Engineer: How does a helical minibinder cover a sheet of mostly hydrophobic side chains while accommodating the polar groups among them? The target is a gp53-like domain-containing protein from Enterobacterales.

Its sequence: MGSFKSRLTMNGYMLLPGGLIIQWGRVPLDYSMEHGSYAVPGGSVHKYKGSSLFPIAFPTSLMCITSTSNDVPNTYISSVYPASTREFGWSYQSTQAYNPAGSGSNSFCWVAFGF

The 94-residue starting binder: SPMSFEELMEMARALGKFLRKLSKHGPSESIKKAKKILEEFREKAAEGDLSEEELEEIIMKLLQELAEAFKELMAQIFGGGGDDDEFFDFFSDH

The predicted pose of the binder on its target:
């Protein structure tokens, strides 16, 4: 645990030179995270929100965090924001309702830098 | 309480190394922008013409572009039907 420089998994981190740490992950969504929807022409936009732990805590500071979705053809909006050096908050909106079959479009990826 | 000038310089150099690794996985607009920012950093550093404020600004701009490039890589691998092995290959030459 004190000797590891990285965790190269789907939700992981890597120590970089200069004390910098990159962390990353994917948040799979399910409908229990859906917190509302609103009508648009032709359907609905479904809203999700929550928080997630970083794979490890940043020792000192979260410098920036950003996100994107895994399903480029659909309209998706994701937002991530710092909550602490240990966790971040997020919200997500999609025209695609939760799909329990799990293929592709109900997740987002995130990347964070800090030290 | 803010990072020292030398700590900021070390961080900028580390981001340059990370940019080189990202560049091996293909060009992107964020990679192009990050390269331009790093070039400006190197020119100003060579001339001794960097304040701490300028260096902090350069680092934040680099972080934004590198974060965007990395998440585009993640979206390409996972969103395009790729698999986790491509993602781990990014780290294999590290």
């Amino acid at each position: 645990m004190g000797s590891f420089k990285s965790r190269l998994t789907m939700n992981g981190y890597m120590l970089l030179p200069g004390g910098l740490i990159i962390q990353w992950g994917r948040v799979p969504l399910d409908y229990s995270m859906e917190h509302g929807s609103y009508a648009v022409p032709g359907g609905s936009v479904h809203k999700y929100k929550g928080s997630s732990l970083f794979p490890i805590a940043f020792p000192t500071s979260l410098m920036c965090i950003t996100s994107t979705s895994n399903d480029v053809p659909n309209t998706y909006i994701s937002s991530v924001y710092p909550a602490s050096t240990r966790e971040f908050g997020w919200s997500y909106q999609s025209t695609q309702a939760y799909n329990p079959a799990g293929s592709g479009s109900n997740s987002f990826c995130w990347v964070a830098f800090g030290f | 309480s803010p990072m020292s000038f030398e700590e900021l310089m070390e961080m900028a150099r580390a981001l340059g190394k990370f940019l080189r690794k990202l560049s091996k996985h293909g060009p992107s607009e964020s990679i192009k922008k990050a390269k331009k920012i790093l070039e400006e950093f190197r020119e100003k550093a060579a001339e001794g013409d960097l304040s701490e404020e300028e260096l902090e600004e350069i680092i934040m701009k680099l972080l934004q572009e590198l974060a965007e490039a990395f998440k585009e890589l993640m979206a390409q691998i996972f969103g395009g039907g790729g698999d986790d092995d491509e993602f781990f290959d990014f780290f294999s030459d590290h």

Analyst: The structures and the changes in binding are all computed, not measured. Binder helices 1, 3 and 4 lie against strands bearing the target's Leu20, Ile22, Trp24, Val111 and Phe113, and reach the adjoining loops. Binder Lys71 hydrogen-bonds to target Thr66 and the backbone of Ser67. Every edit is made on the best binder so far, the parent.

Engineer: Imagine changing only phenylalanine 87 to leucine. How does affinity compare?

Analyst: Predicted affinity is higher, and the edit is kept. In helix 4, phenylalanine contacts only target Trp24, whereas leucine also reaches Leu8 and Thr9. Binder Asp84 takes over from Phe88 against target Thr9, so the smaller side chain may let the helix settle differently against that loop.

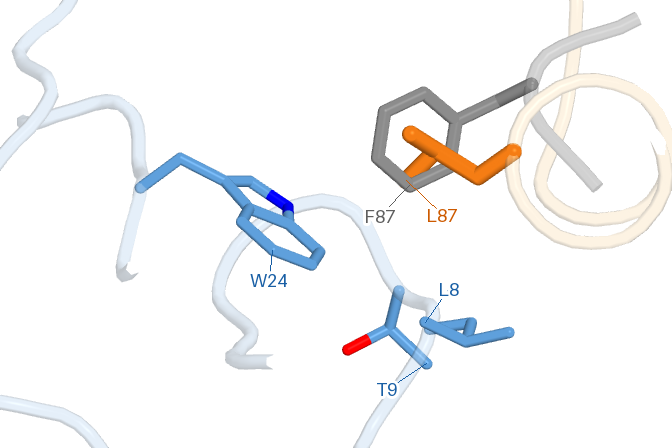
Phenylalanine 87 (gray) to leucine (orange) beside target Leu8, Thr9 and Trp24 (blue), with the old binder laid onto the new pose. Here and below, any dashes link polar atoms that lie close in one sampled model; a bond that most other predictions lack is treated as absent in the text.

Engineer: Judge phenylalanine 18 to leucine: does binding drop?

Analyst: Yes, predicted binding drops, so the parent stays. From helix 1, the ring spans target Leu16, Ile22 and Phe113, while leucine retains only Phe113. It seems too short to bridge this hydrophobic patch.

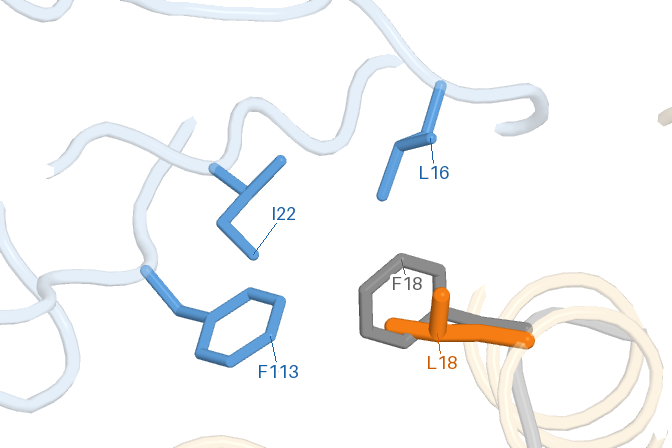
Phenylalanine 18 to leucine, with target Leu16, Ile22 and Phe113.

Engineer: Does phenylalanine 70 to histidine make the association less stable?

Analyst: Yes, it is predicted to be far less stable, and phenylalanine remains. This helix 3 ring rests on target Ile22, Trp24 and Val111. The variant has no reliable modelled placement, but burying polar histidine among those nonpolar groups is probably costly.

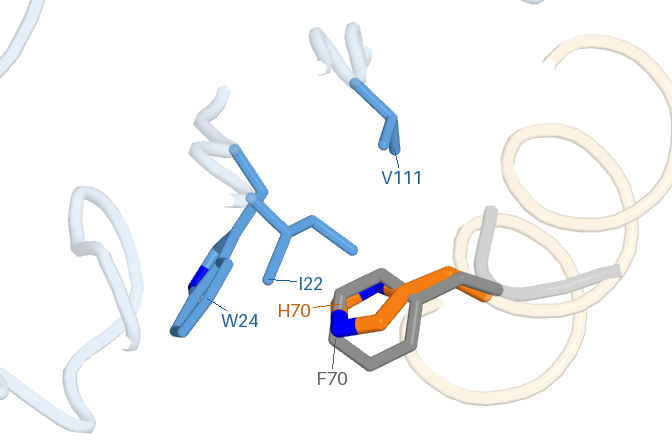
Phenylalanine 70 to histidine, with target Ile22, Trp24 and Val111.

Engineer: Suppose the only difference is methionine 74 to leucine. Where does affinity stand?

Analyst: Higher in the prediction, making this the parent. Methionine in helix 3 touches target Trp24 and Gly25. Leucine keeps just Trp24, while binder Lys71 gains target Cys109. A less flexible side chain may lose less freedom on binding, though the contacts alone don't settle it.

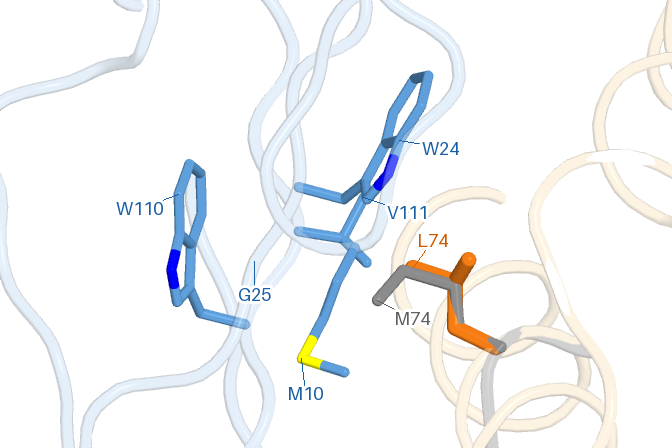
Methionine 74 to leucine, with target Met10, Trp24, Gly25, Trp110 and Val111.

Engineer: Take phenylalanine 18 to tyrosine, aspartate 84 to glutamine and phenylalanine 91 to valine together. Does binding fall?

Analyst: Yes, predicted binding falls sharply, and none is kept. In the parent, Phe18 meets target Ile22 and Phe113, Asp84 meets target Thr9, and Phe91 covers target Leu8, Met14 and Trp24. The variant cannot be placed confidently. A buried hydroxyl or lost helix 4 packing could matter, but the effects are inseparable.

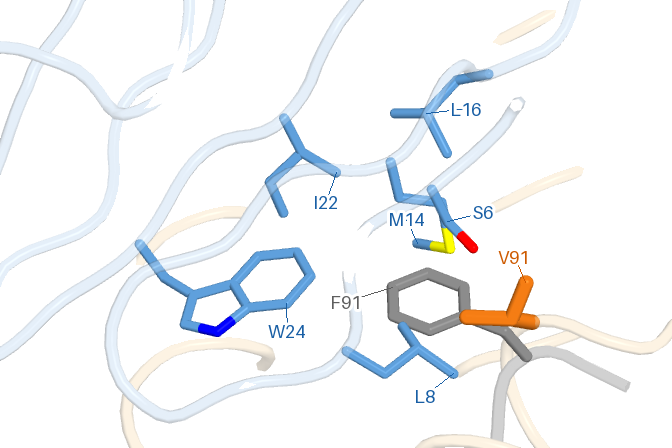
Phenylalanine 91 to valine, with target residues including Leu8, Met14 and Trp24.

Engineer: Does glutamate 10 to aspartate destabilize the complex?

Analyst: No, computed stability is about the same, and the parent stands. Glutamate in helix 1 lies against target Gly18, which the shorter aspartate only grazes. Binder Lys71 also loses target Cys109. Neither contact appears to contribute much.

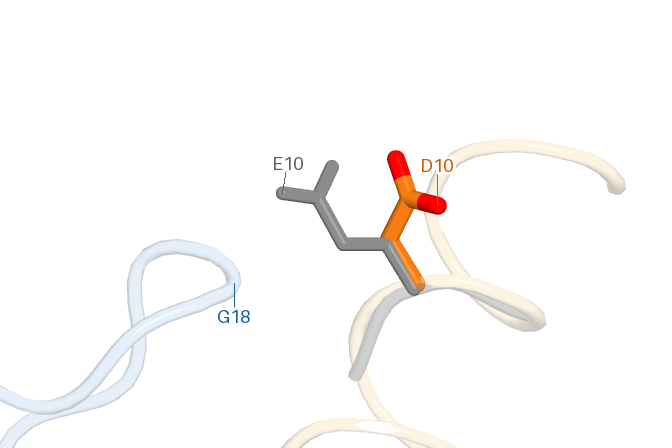
Glutamate 10 to aspartate, with target Gly18.

Engineer: Picture leucine 15 to phenylalanine, glutamate 68 to leucine and histidine 94 to arginine. How does affinity compare?

Analyst: Predicted affinity is far lower, so all are discarded. The parent's Leu15 touches target Leu20, its Glu68 hydrogen-bonds to target Thr66, and its terminal His94 has no steady partner. No dependable pose emerges for the variant. Leucine cannot make that side-chain hydrogen bond, and the new ring may crowd helix 1, but neither cause is isolated.

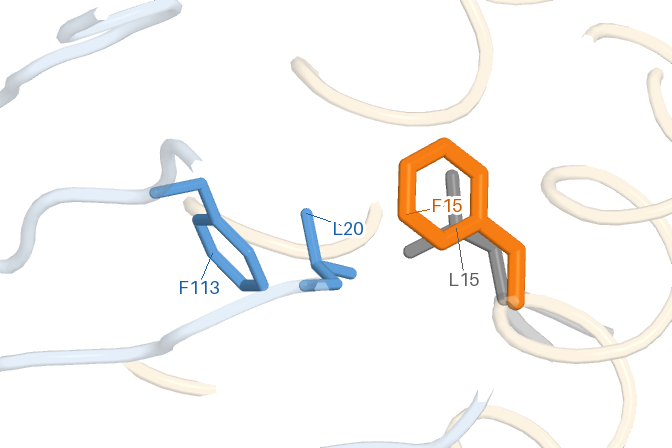
Leucine 15 to phenylalanine, with target Leu20 and Phe113.

Engineer: Consider phenylalanine 91 to leucine alone. Does binding drop?

Analyst: Yes, it is predicted to drop, leaving the parent unchanged. Both side chains contact target Leu8, Met14 and Trp24, so the partners don't explain the loss. In this parent, the ring may fill the space more completely.

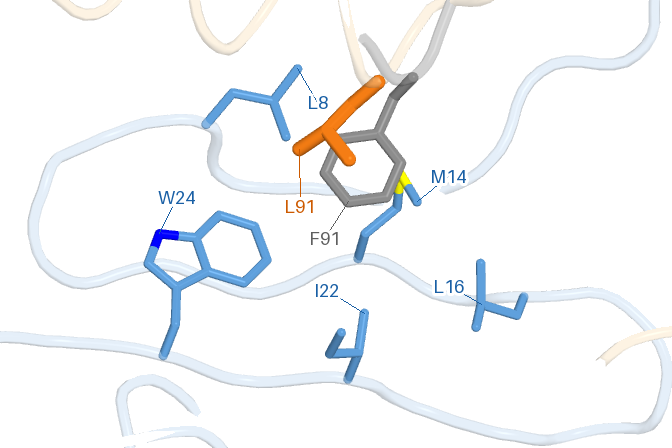
Phenylalanine 91 to leucine, with target Leu8, Met14, Leu16, Ile22 and Trp24.

Engineer: Does leucine 63 to alanine make the association less stable?

Analyst: No, the modelled association becomes more stable, and alanine carries forward. Leucine in helix 3 touches target Leu20, Met63 and Phe113; alanine keeps only Phe113. However, binder Met11 gains target Phe115 and binder Leu15 gains target Phe113. Removing bulk here plausibly lets helix 1 sit closer to the sheet.

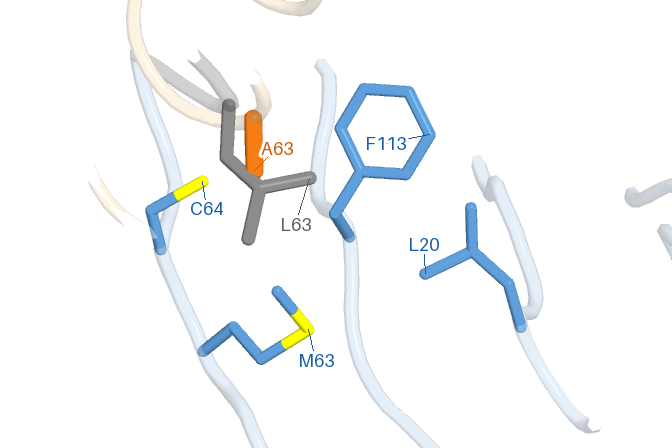
Leucine 63 to alanine, with target Leu20, Met63, Cys64 and Phe113.

Engineer: Imagine just glutamine 76 to serine. What happens to affinity?

Analyst: It is expected to be roughly unchanged, and glutamine stays. Neither residue makes a lasting target contact from this helix 3 position. Binder Glu68 adds packing against target Thr66, with no evident benefit.

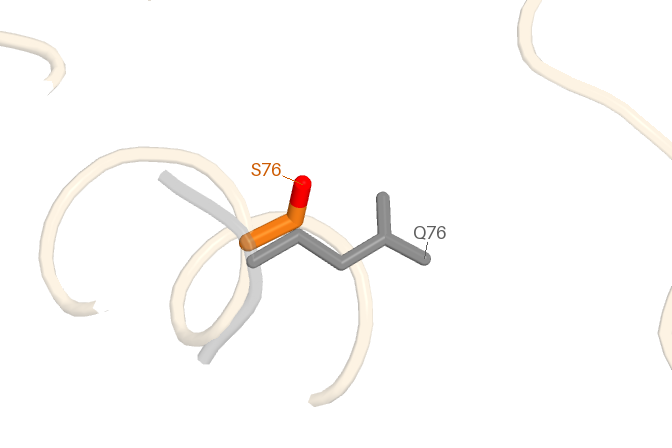
Glutamine 76 to serine, with no target residue near enough to draw.

Engineer: Judge glutamate 10 to aspartate, alanine 14 to phenylalanine and phenylalanine 91 to tyrosine: does binding decline?

Analyst: Yes, steeply in the prediction, so the parent is retained. Its Glu10 and Ala14 sit against the target loop at Gly18 and Pro17, and its Phe91 against target Leu8, Met14 and Trp24. The variant's placement is uncertain. Aspartate alone is about neutral in an earlier parent, which points toward the bulk at 14, the hydroxyl at 91, or both.

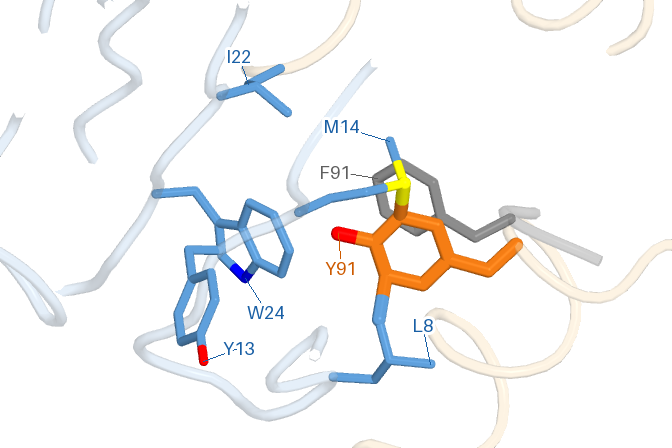
Phenylalanine 91 to tyrosine, with target Leu8, Tyr13, Met14, Ile22 and Trp24.

Engineer: Do phenylalanine 78 to isoleucine, leucine 87 to valine and phenylalanine 91 to leucine destabilize the complex?

Analyst: No, predicted stability rises, and all three enter the parent. At binder position 78 in helix 3, phenylalanine touches only target Met10, while isoleucine adds Arg26, Asn70 and Cys109. Binder Val87 trades target Leu8 for Met10, keeping Thr9 and Trp24. Binder Leu91 keeps target Leu8 and Trp24 but gives up Met14, which binder Phe18 picks up. Binder Glu68 gains packing with target Thr66, and binder Met11 loses target Met63.

Since leucine at 91 is unfavorable alone in an earlier parent, the smaller side chains may fit as a group, or the other edits may outweigh its cost. None can take sole credit.

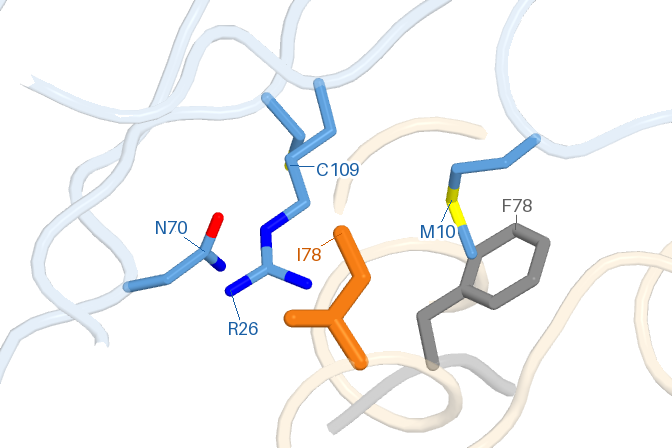
Phenylalanine 78 to isoleucine, with target Met10, Arg26, Asn70 and Cys109.

Engineer: Suppose a variant carries methionine 11 to isoleucine, alanine 63 to tryptophan and glutamate 68 to asparagine. How does affinity compare?

Analyst: Computed affinity is far lower, and the edits are dropped. Tryptophan extends beyond target Phe113 to Ile22, Cys64, Val111 and Ala112, yet binder Leu15 and Phe18 both lose target Phe113, and binder Glu10 loses target Pro17. Isoleucine only brushes methionine's target partners, Leu20 and Phe115, and asparagine loses the hydrogen bond and packing with target Thr66. Tryptophan may prop helix 1 off the sheet, consistent with the alanine result, although the other edits could contribute.

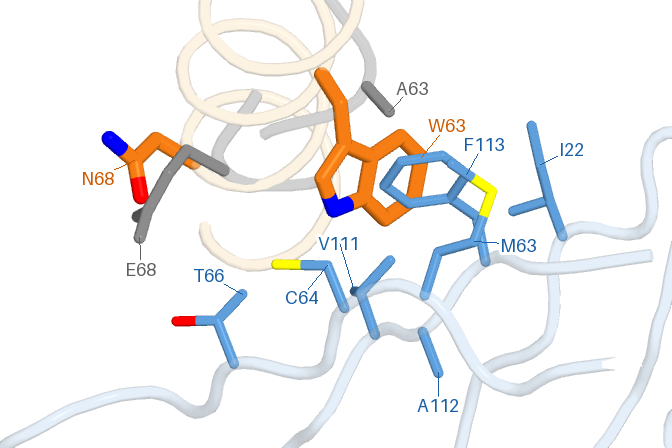
Alanine 63 to tryptophan and glutamate 68 to asparagine, with target residues including Ile22, Thr66, Val111 and Phe113.

Engineer: Take isoleucine 78 to lysine. Does binding fall?

Analyst: Yes, modelled binding falls, so isoleucine stays. Its contacts with target Met10, Arg26, Asn70 and Cys109 vanish, and lysine finds no steady partner. The backbones of binder Leu74 and Ile77 gain hydrogen bonds to target Arg26, apparently without compensating. A positive charge probably suits neither that arginine nor its nonpolar neighbors.

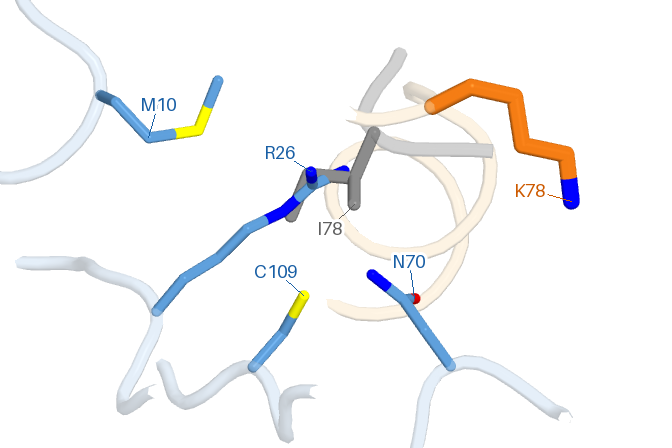
Isoleucine 78 to lysine, with target Met10, Arg26, Asn70 and Cys109.

Engineer: Do leucine 66 to phenylalanine, alanine 67 to proline and aspartate 83 to asparagine make the association less stable?

Analyst: Yes, much less stable by prediction, and the parent holds. Its Leu66 and Ala67 both meet target Phe113, the alanine also meets Val111, and its loop residue Asp83 skims target Met10. The variant yields no trustworthy pose. Proline lacks the backbone hydrogen a helix needs and may distort helix 3, but its effect isn't isolated.

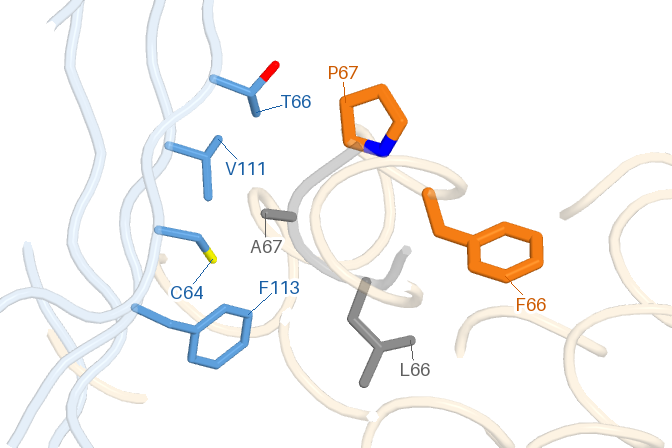
Alanine 67 to proline and leucine 66 to phenylalanine, laid onto the parent's pose, with target Cys64, Thr66, Val111 and Phe113.

Engineer: Imagine glutamine 64 to histidine, phenylalanine 70 to glutamine and leucine 91 to tyrosine. Where does affinity stand?

Analyst: Far below the parent's in the prediction, so none is adopted. Histidine scarcely keeps position 64's contact with target Cys64. Glutamine at 70 holds target Ile22 and Val111 but loses Trp24. Tyrosine adds target Met14 to Leu8 and Trp24, while binder Phe18 loses that methionine and binder Met11 regains target Met63. Polarity at 70 is a plausible cause, given the earlier histidine there, though these edits act together.

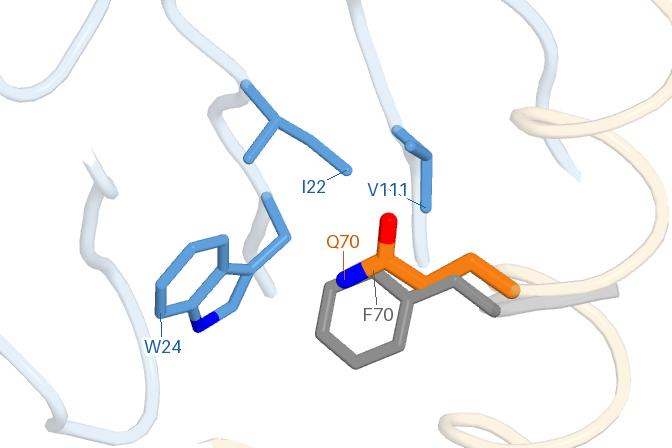
Phenylalanine 70 to glutamine, with target Ile22, Trp24 and Val111.

Engineer: Which design comes out best overall?

Analyst: The one that differs from the start by leucine 63 to alanine, methionine 74 to leucine, phenylalanine 78 to isoleucine, phenylalanine 87 to valine and phenylalanine 91 to leucine. It is predicted to bind far better, with a confidently modelled interface.

Its sequence: SPMSFEELMEMARALGKFLRKLSKHGPSESIKKAKKILEEFREKAAEGDLSEEELEEIIMKLAQELAEAFKELLAQIIGGGGDDDEVFDFLSDH

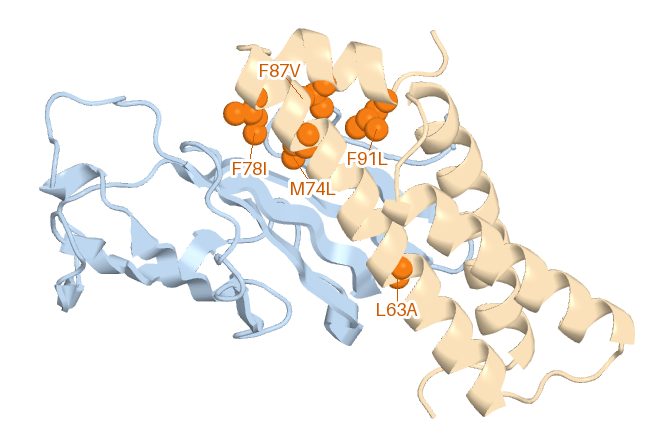
The final complex, with the target pale blue, the binder pale orange and side chains that differ from the start as orange spheres.

Engineer: What does this target want from a binder?

Analyst: The predictions favor phenylalanine at binder positions 18 and 70, covering target Ile22, Trp24, Val111 and Phe113. Around those rings they favor compact nonpolar side chains: alanine at 63, leucine at 74 and, as a set, isoleucine at 78, valine at 87 and leucine at 91. The best design also keeps Met11, Ala14, Leu15, Leu66 and Ala67 against the target, with Glu68 and Lys71 hydrogen-bonding to target Thr66, though their individual worth is untested.

The predictions disfavor a smaller side chain at 18, a polar one at 70 and a positive charge at 78. Combined edits suggest, less firmly, avoiding bulk at 14, 15 and 63, tyrosine at 91 and proline within helix 3. Overall, they favor side chains sized so that all three contacting helices can rest on the target together.